Residue replacements in a minibinder against a WbqC family protein

The target was a WbqC family protein from Flavobacteriaceae: MKALISLTAFPNLSHYSIYSNFNEVEIEAQGTYQKQTFRNRYDIFGPNGKLPLTIPVIYSSKNKQLYRDVKISNVEKWQSQHLKSLMTAYNSSPFFEYYIDDLMPLFNTTYNFLFEYNLICNETLNACVQIDKDLELTTQFKNQNGATFDFRNLAKLKTVIPYNFKSYTQMFCVKHGFLPNLSILDLLFNEGPNTLNYLEQQTIKTE

The starting design was an 81-residue minibinder: MLFDDLDFSGILADPDFRAWVEGLPDSPEIQRMYEKFIERRGLVPESEEEAREILLVFLQQVWQALSPEAREQALEKARRQ

Computed backbone of the complex, before any changes:
């Protein structure tokens, strides 16, 4: 069977565990944008604990838009702000130096559409994690019919996560305790070449 | 010299590190990480001996950064290669 997920910004470990545990994964490309979701937000572990980073978008709820049509607001220097936060959080982590140069185009090239940016980010991150799967996009909006495992609700900020995340060493865990289900960036910068092995150990409940 | 701070005897004597290193030729991720290591440091080895010494410095840093559980998983992967 295949899994169906929503495309999110610098996806969290729940999304990446699906990539590693299912042979076929599709990304919902035909849905409408939903604000206050992981579509334009990701969480990292900063010196003061969990730090949400938000990609600003141009969106009006008055006129529902397809996710693919939502534009990034480049009025603010959000890429510089996010990069500064990542350097503060992870510059001293064990594997930051090995991956940051591959990620730099995501922060120094202008992107106009959120979906396109997230797709490029996901492709870049899959290469870093060594996931050998192409991102397959839906061509029609899929209703849940029981033939595909539907994980699109993981894009919601407050979804109950049906995983037991094993702890791993995080830069600030002595001060703040272990923080589960952060962006894949947290795992990548702290576990490096062990990242894929960590993801493959997750047990996913299909119901 | 870049290698003055290395303890080759301690590292080379570690049988787990040696086993991991011996399995590495089939690890494309480690090769890419090495390329980033040398690029960021501007290293251009002037001899085969220097190239090997730089490689050992890199491998030591990766191995020391892995947790004990991650080292065991890396050894299992290396044995399967």
């Amino acid at each position: 069977m295949k899994a169906l997920i929503s495309l999110t910004a610098f996806p969290n470990l729940s999304h990446y565990s699906i990539y590693s545990n299912f042979n076929e994964v599709e990304i919902e490309a035909q849905g409408t944008y939903q604000k206050q979701t992981f579509r334009n937000r990701y969480d990292i572990f900063g010196p003061n604990g969990k730090l949400p980073l938000t990609i600003p978008v141009i969106y009006s709820s008055k006129n529902k838009q397809l996710y693919r049509d939502v534009k990034i607001s480049n009025v603010e220097k959000w890429q510089s702000q996010h990069l500064k936060s990542l350097m503060t959080a992870y510059n001293s982590s064990p594997f930051f130096e090995y991956y940051i140069d591959d990620l730099m185009p995501l922060f120094n090239t202008t992107y106009n559409f959120l979906f396109e940016y997230n797709l490029i980010c996901n492709e870049t991150l899959n290469a870093c994690v060594q996931i050998d799967k192409d991102l397959e996009l839906t061509t029609q909006f899929k209703n849940q019919n029981g033939a595909t495992f539907d994980f699109r609700n993981l894009a919601k900020l407050k979804t109950v996560i049906p995983y037991n995340f094993k702890s791993y060493t995080q830069m600030f865990c002595v001060k703040h305790g272990f923080l589960p289900n952060l962006s894949i960036l947290d795992l990548l910068f702290n576990e490096g070449p062990n990242t894929l092995n960590y993801l493959e150990q997750q047990t996913i409940k299909t119901e | 010299m870049l290698f003055d701070d290395l303890d080759f005897s301690g590292i080379l004597a570690d049988p787990d590190f040696r086993a991991w290193v011996e399995g590495l030729p089939d690890s494309p991720e480690i090769q890419r990480m090495y390329e980033k290591f040398i690029e960021r440091r501007g290293l251009v080895p002037e001899s085969e001996e220097e190239a090997r010494e730089i490689l050992l410095v890199f491998l030591q840093q990766v191995w020391q950064a892995l947790s004990p559980e991650a080292r065991e998983q890396a050894l299992e992967k290396a044995r399967r290669q």

The site comprised the target's helical stretch from Glu97 to Asp102, the preceding loop residues Pro94 and Phe95, and neighbouring segments around Cys128 and Pro193. It presented acidic, aromatic and amide side chains to helices 3, 4 and 5 of the binder. Nothing here was measured: all structures and outcomes were computational predictions. Each round made replacements in the parent sequence, meaning the best design up to that point, and ranked the variant against it.

Round 1. The replacements were Gly10Asp + Glu29Gln + Arg41His. Binder Gly10 had no lasting contact with the target. Glu29 hydrogen-bonded to target Tyr99 and lay against Gln130 and Pro193, while Arg41 formed a salt bridge with target Glu97. The variant ranked about level with the parent sequence, which was retained. Asp10 stayed clear of the target, Gln29 added a hydrogen bond to the backbone of target Cys128, and His41 only grazed Glu97. A gain at position 29 may have offset the lost salt bridge, or neither may have mattered much.

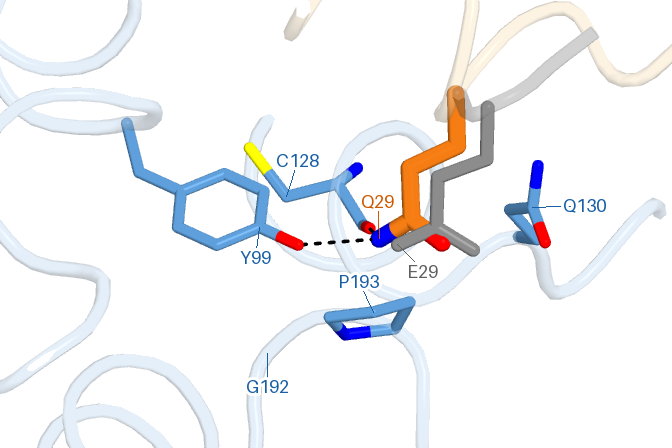
Glu29Gln beside target Tyr99, Cys128, Gln130 and Pro193, with the old side chain gray, the new one orange and target residues blue. Only one of the repeated predictions is pictured each time, with dashes for its possible hydrogen bonds; the text follows the consensus of the predictions, so the two can differ.

Round 2. Arg41Asn + Gln73Ser changed the binder's salt-bridge partner for target Glu97 and its hydrogen-bond partner for target Asn194. This design ranked lower. Asn41 made no persistent contact, although binder Arg40 took up a salt bridge with Glu97. Ser73 bonded through its backbone to target Asn197, and binder Phe58 lost contact with target Tyr98. The shorter side chains probably lacked the reach of the originals.

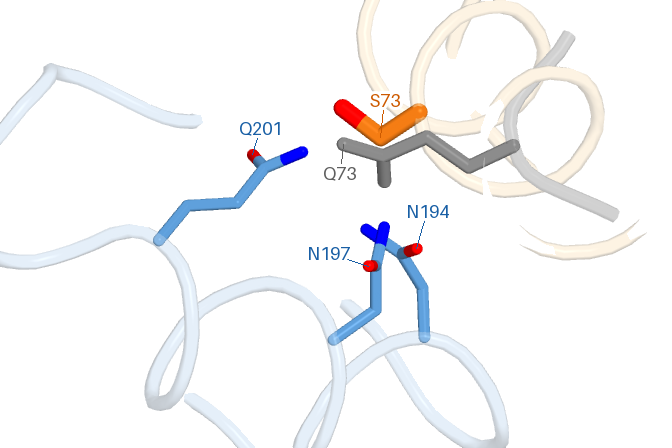
Gln73Ser near target Asn194, Asn197 and Gln201.

Round 3. In Arg32Phe + Phe37Glu, the binder's arginine had paired with target Asp102 and its phenylalanine had rested on target Tyr98. The variant ranked far lower, with no reliable model of the complex. Either replacement could have been responsible: one removed a favourable charge pair, and the other exchanged an aromatic contact for a carboxylate near an already acidic surface.

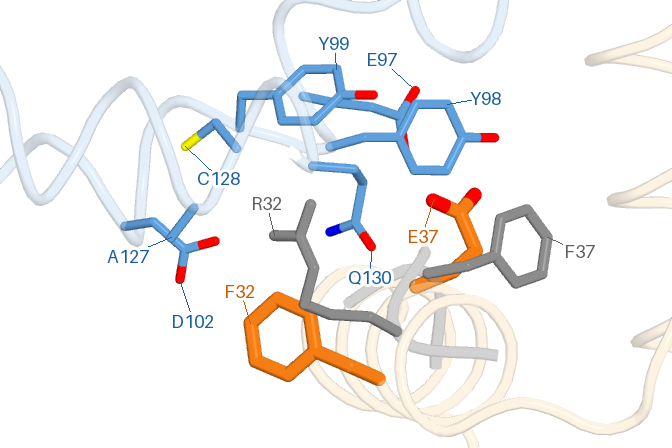
Arg32Phe + Phe37Glu laid onto the parent's pose, near target Glu97, Tyr98 and Asp102.

Round 4. Glu29Gln + Lys36Arg altered the binder residue lying by target Tyr99, Gln130 and Pro193, along with a lysine salt-bridged to target Asp102. The pair ranked higher and became the parent sequence. Gln29 hydrogen-bonded to the backbone of target Cys128 instead of to Tyr99, Arg36 preserved the salt bridge, and binder Arg32 settled against Asp102. An amide can donate a hydrogen bond to a backbone carbonyl, which a carboxylate cannot, and it adds no negative charge. That may have helped, but neither replacement was tested alone.

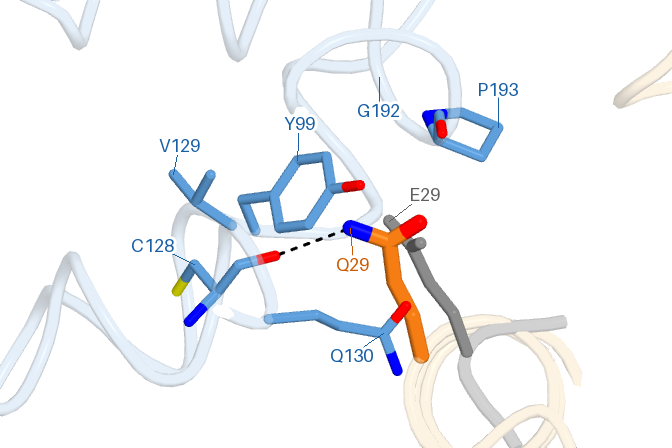
Glu29Gln among target Tyr99, Cys128, Gln130 and Pro193.

Round 5. Arg36Glu + Leu66Tyr involved a binder arginine paired with target Asp102 and a loop leucine resting on target Phe95 and Pro193. The design ranked much lower, and its placement on the target was uncertain. Glu36 would be expected to repel Asp102, while tyrosine may have been too bulky or polar for the leucine's position.

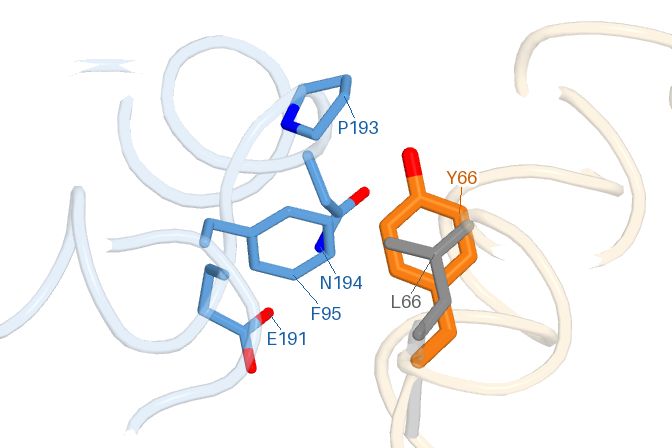
Leu66Tyr near target Phe95, Pro193 and Asn194.

Round 6. With Arg36Tyr + Ala70Val, the binder's salt bridge from position 36 to target Asp102 was altered together with an alanine lying against target Asn194. The result ranked far below the parent sequence and gave no dependable binding arrangement. Tyrosine offered a large neutral ring in place of a positive charge, and branched valine may have crowded Asn194, though the two effects could not be separated.

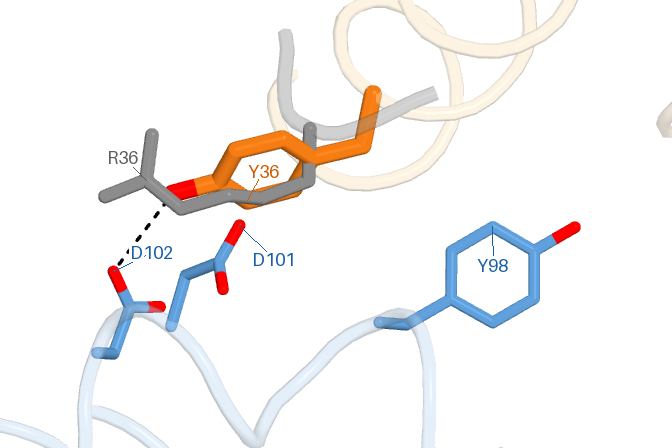
Arg36Tyr near target Tyr98, Asp101 and Asp102.

Round 7. Phe58Arg + Val62Gly lay in binder helix 4, where Phe58 contacted target Tyr98 and Val62 lightly brushed target Phe95, Tyr98 and Pro193. This variant ranked much lower and could not be placed convincingly. Introducing a charge and deleting a side chain probably disrupted the nonpolar surface facing Tyr98, and glycine may also have destabilized the middle of the helix.

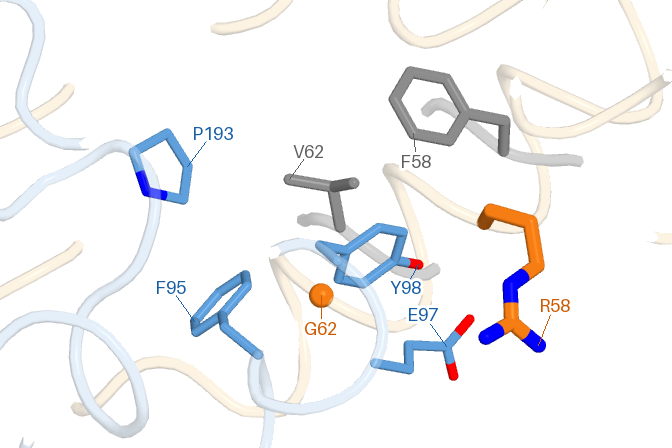
Phe58Arg + Val62Gly laid onto the parent's pose, beside target Phe95, Tyr98 and Pro193.

Round 8. The replacements were Ile30Leu + Arg41Asn + Phe58Gln. Binder Ile30 had grazed target Pro193, Arg41 had paired with target Glu97, and Phe58 had leaned on target Tyr98. The combination ranked far lower, without a trustworthy model of binding. Arg41Asn had been compatible with a defined complex in round 2, so suspicion fell more on the loss of Phe58, as in round 7, although Ile30Leu could not be excluded.

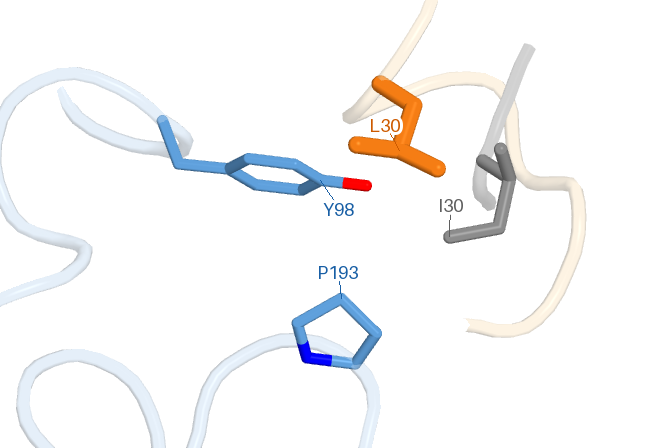
Ile30Leu near target Tyr98 and Pro193.

Round 9. In Arg40Asn + Ala65Ile, the binder's arginine had lain along target Glu97, hydrogen-bonded to its backbone and formed a salt bridge with target Asp101. The alanine had touched target Phe95. The variant ranked lower. Asn40 kept only a hydrogen bond to Glu97. Ile65 contacted both Pro94 and Phe95, but binder Gln29 and Leu66 lost their contacts with target Pro193. The missing salt bridge was a likely cost, and the larger residue at 65 may have shifted the binder.

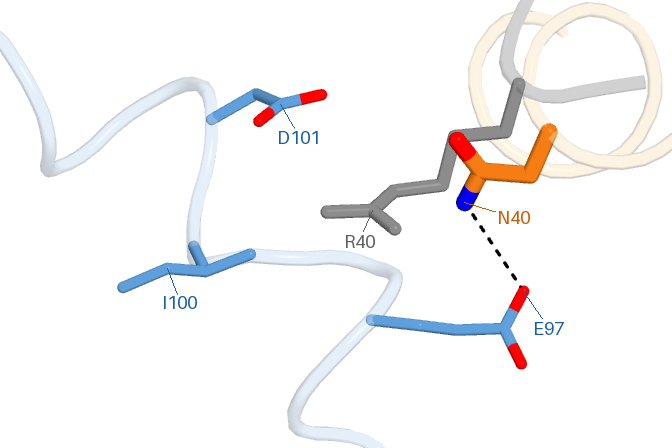
Arg40Asn near target Glu97, Ile100 and Asp101.

Round 10. Met33Val + Arg40Lys changed a binder methionine spanning target Phe95, Tyr98 and Pro193, and the arginine engaging target Glu97 and Asp101. It ranked below the parent sequence. Lys40 reproduced the arginine's contacts, whereas Val33 touched Tyr99 but no longer reached Phe95. Binder Phe58 also lost target Tyr98, and Gln29 lost its bond to target Cys128. This pointed to valine as the likelier cause, being too short to fill the methionine's space.

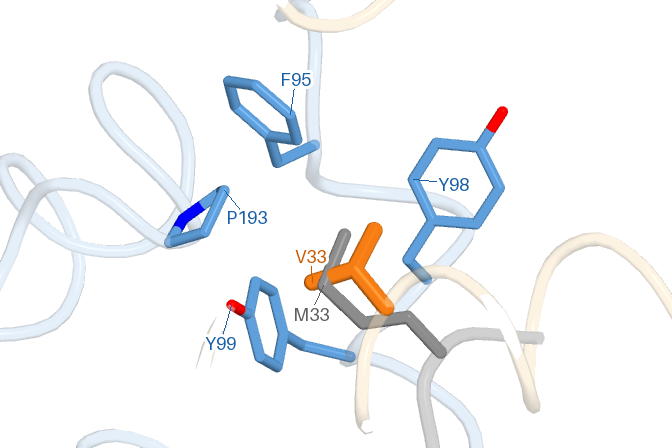
Met33Val among target Phe95, Tyr98, Tyr99 and Pro193.

Round 11. Asp4Glu + Ala65Gly combined a binder loop position that had no regular target contact with the alanine against target Phe95. The design ranked higher and was adopted as the parent sequence. Glu4 remained off the interface, and Gly65 only skimmed target Pro94, Phe95 and Asn190. These contacts did not explain the gain. Glycine may have eased the fit at the end of helix 4, but Glu4 could also have contributed.

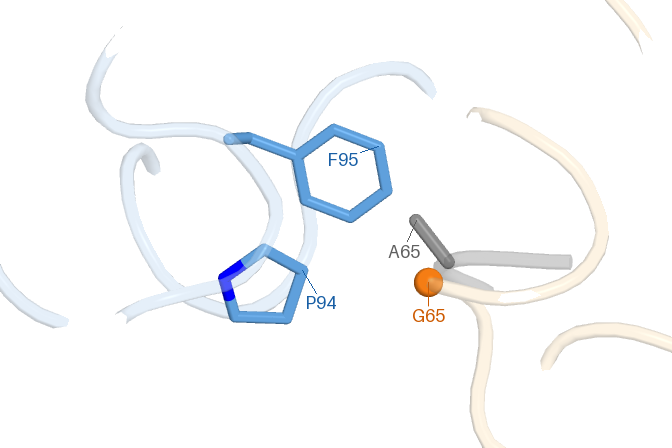
Ala65Gly beside target Pro94 and Phe95.

Round 12. Phe37Met + Arg40Ile affected the binder ring resting on target Tyr98 and the arginine engaging target Glu97 and Asp101. The variant ranked far lower, and no well-defined complex emerged. Isoleucine could not pair with an acid, and flexible methionine may have been a poor substitute for a flat aromatic face.

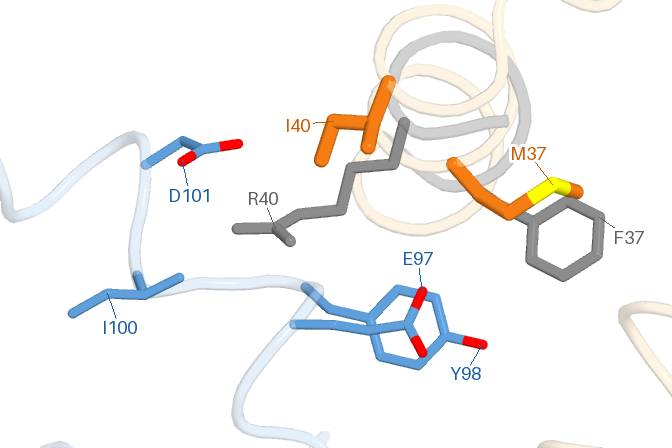
Phe37Met + Arg40Ile laid onto the parent's pose, near target Glu97, Tyr98 and Asp101.

Round 13. The replacements were Leu6Phe + Arg36His + Gln73His. Binder Leu6 had no sustained target contact. Arg36 now lay against target Tyr98 as well as pairing with Asp102, and Gln73 hydrogen-bonded to target Asn194, Asn197 and Gln201. This design ranked higher, and all three replacements passed into the parent sequence. Phe6 stayed off the interface. His36 nestled against Tyr98 and Asp102 and hydrogen-bonded to the latter, while His73 both rested on and bonded to Asn197. A compact ring able to form hydrogen bonds may have suited both sites, though no single replacement could be credited. Position 36 evidently did not require a salt bridge.

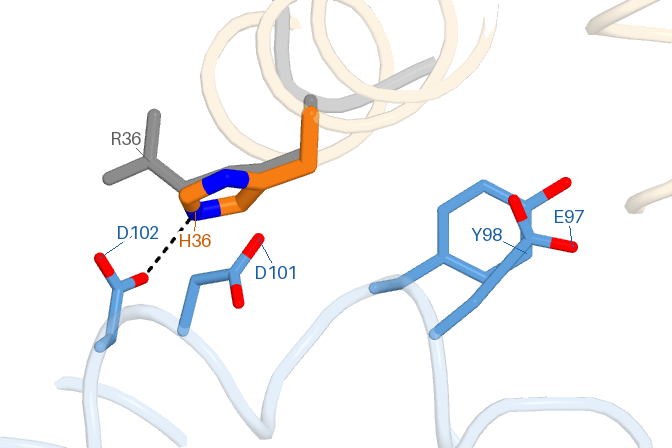
Arg36His beside target Tyr98, Asp101 and Asp102.

Round 14. His36Gln + Gln61Tyr changed the binder histidine contacting target Tyr98 and Asp102, and a helix 4 glutamine hydrogen-bonded to target Glu97 and Tyr98. The pair ranked lower. Gln36 kept the Tyr98 contact and the hydrogen bond to Asp102 but fitted less closely against that aspartate. Tyr61 merely brushed Tyr98. The loss of hydrogen bonds from position 61 was a plausible cause, perhaps compounded by the looser fit at 36.

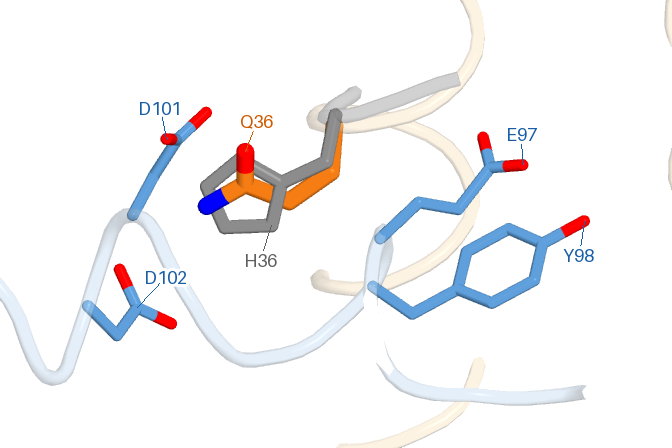
His36Gln beside target Tyr98, Asp101 and Asp102.

Round 15. In Gly65Gln + His73Tyr, the binder's glycine had skimmed target Pro94, Phe95 and Asn190, and its histidine had contacted and hydrogen-bonded to target Asn197. The variant ranked below the parent sequence. Gln65 lay against Pro94 and Phe95, and Tyr73 still touched Asn197 but without the hydrogen bond. That loss may have mattered, and, as in round 9, added contact at position 65 brought no evident benefit.

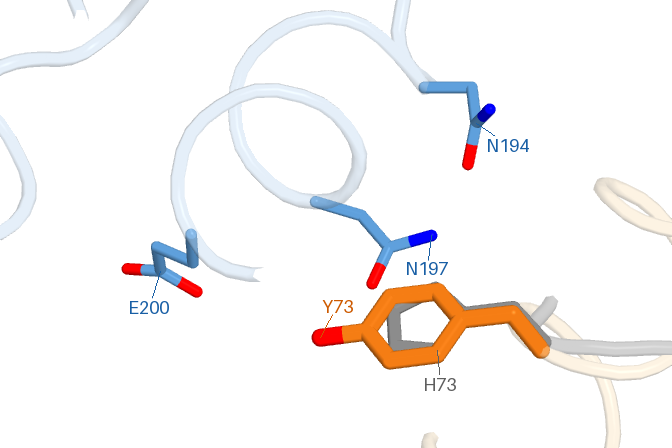
His73Tyr near target Asn194, Asn197 and Glu200.

Round 16. Arg32Tyr + Arg40Ile + Gly65Glu involved the binder arginines paired with target Asp102 and Asp101, respectively, and the glycine near target Phe95. The design ranked much lower, with its binding mode unresolved. Removing both positive charges while adding a negative one probably left it poorly matched to the acidic site.

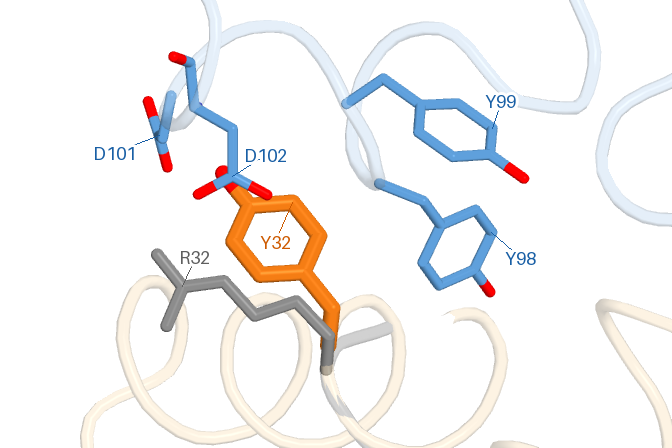
Arg32Tyr laid onto the parent's pose, near target Tyr98, Tyr99, Asp101 and Asp102.

Round 17. Gln29Arg + Gln61Asp changed two binder glutamines. Gln29 had hydrogen-bonded to target Tyr99 and the Cys128 backbone while touching Gln130 and Pro193, and Gln61 had bonded to target Glu97 and Tyr98. The ranking was essentially unchanged, and the parent sequence was kept. Arg29 formed a salt bridge with Asp102 and a hydrogen bond to the Tyr98 backbone. Asp61 still bonded to Tyr98 but put a negative charge near Glu97. The new attraction and repulsion may have cancelled.

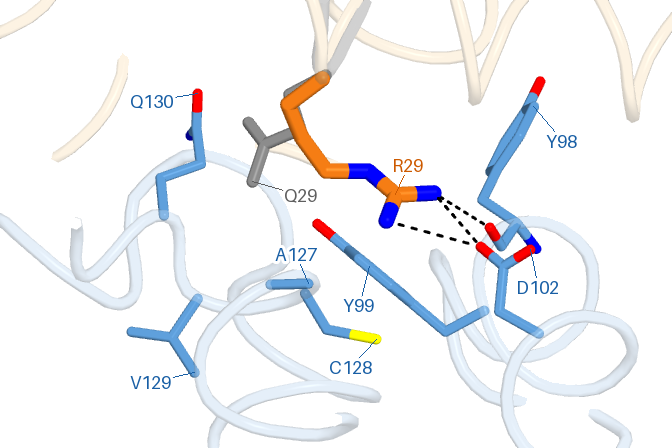
Gln29Arg among target Tyr98, Tyr99, Asp102, Cys128 and Gln130.

The best design was that of round 13, which ranked far higher than the start and had a confidently predicted interface. It differed from the start by Asp4Glu + Leu6Phe + Glu29Gln + Lys36His + Ala65Gly + Gln73His.

Its sequence was: MLFEDFDFSGILADPDFRAWVEGLPDSPQIQRMYEHFIERRGLVPESEEEAREILLVFLQQVWQGLSPEAREHALEKARRQ

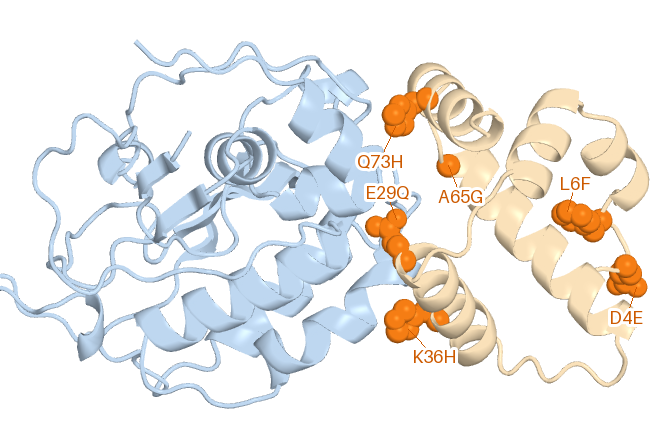
The whole final complex, with the target pale blue, the binder pale orange and side chains that differ from the start as orange spheres.

Because replacements were always combined, the preferences at single positions remained inferences. The predictions favoured a nonpolar centre, with binder Met33, Phe37, Phe58 and Val62 around target Tyr98, and Met33 and Leu66 covering target Phe95 and Pro193. Variants that shortened these side chains or made them polar ranked lower, usually by a wide margin.

Along the target's acidic stretch, the predictions favoured long, positive side chains at binder positions 32 and 40, facing Asp102 and Asp101. The salt bridge from binder Arg41 to target Glu97 appeared less essential. Position 36 accommodated lysine, arginine or histidine, with histidine in the best design. At the edges, that design used hydrogen-bonding side chains: Gln29 for target Tyr99 and Cys128, Gln61 for Glu97 and Tyr98, and His73 for Asn197. Small residues were favoured at binder positions 65 and 70. The features to avoid were acids at binder positions 36 and 37, large neutral residues in place of Arg32 or Arg40, and added bulk against target Pro94 and Phe95.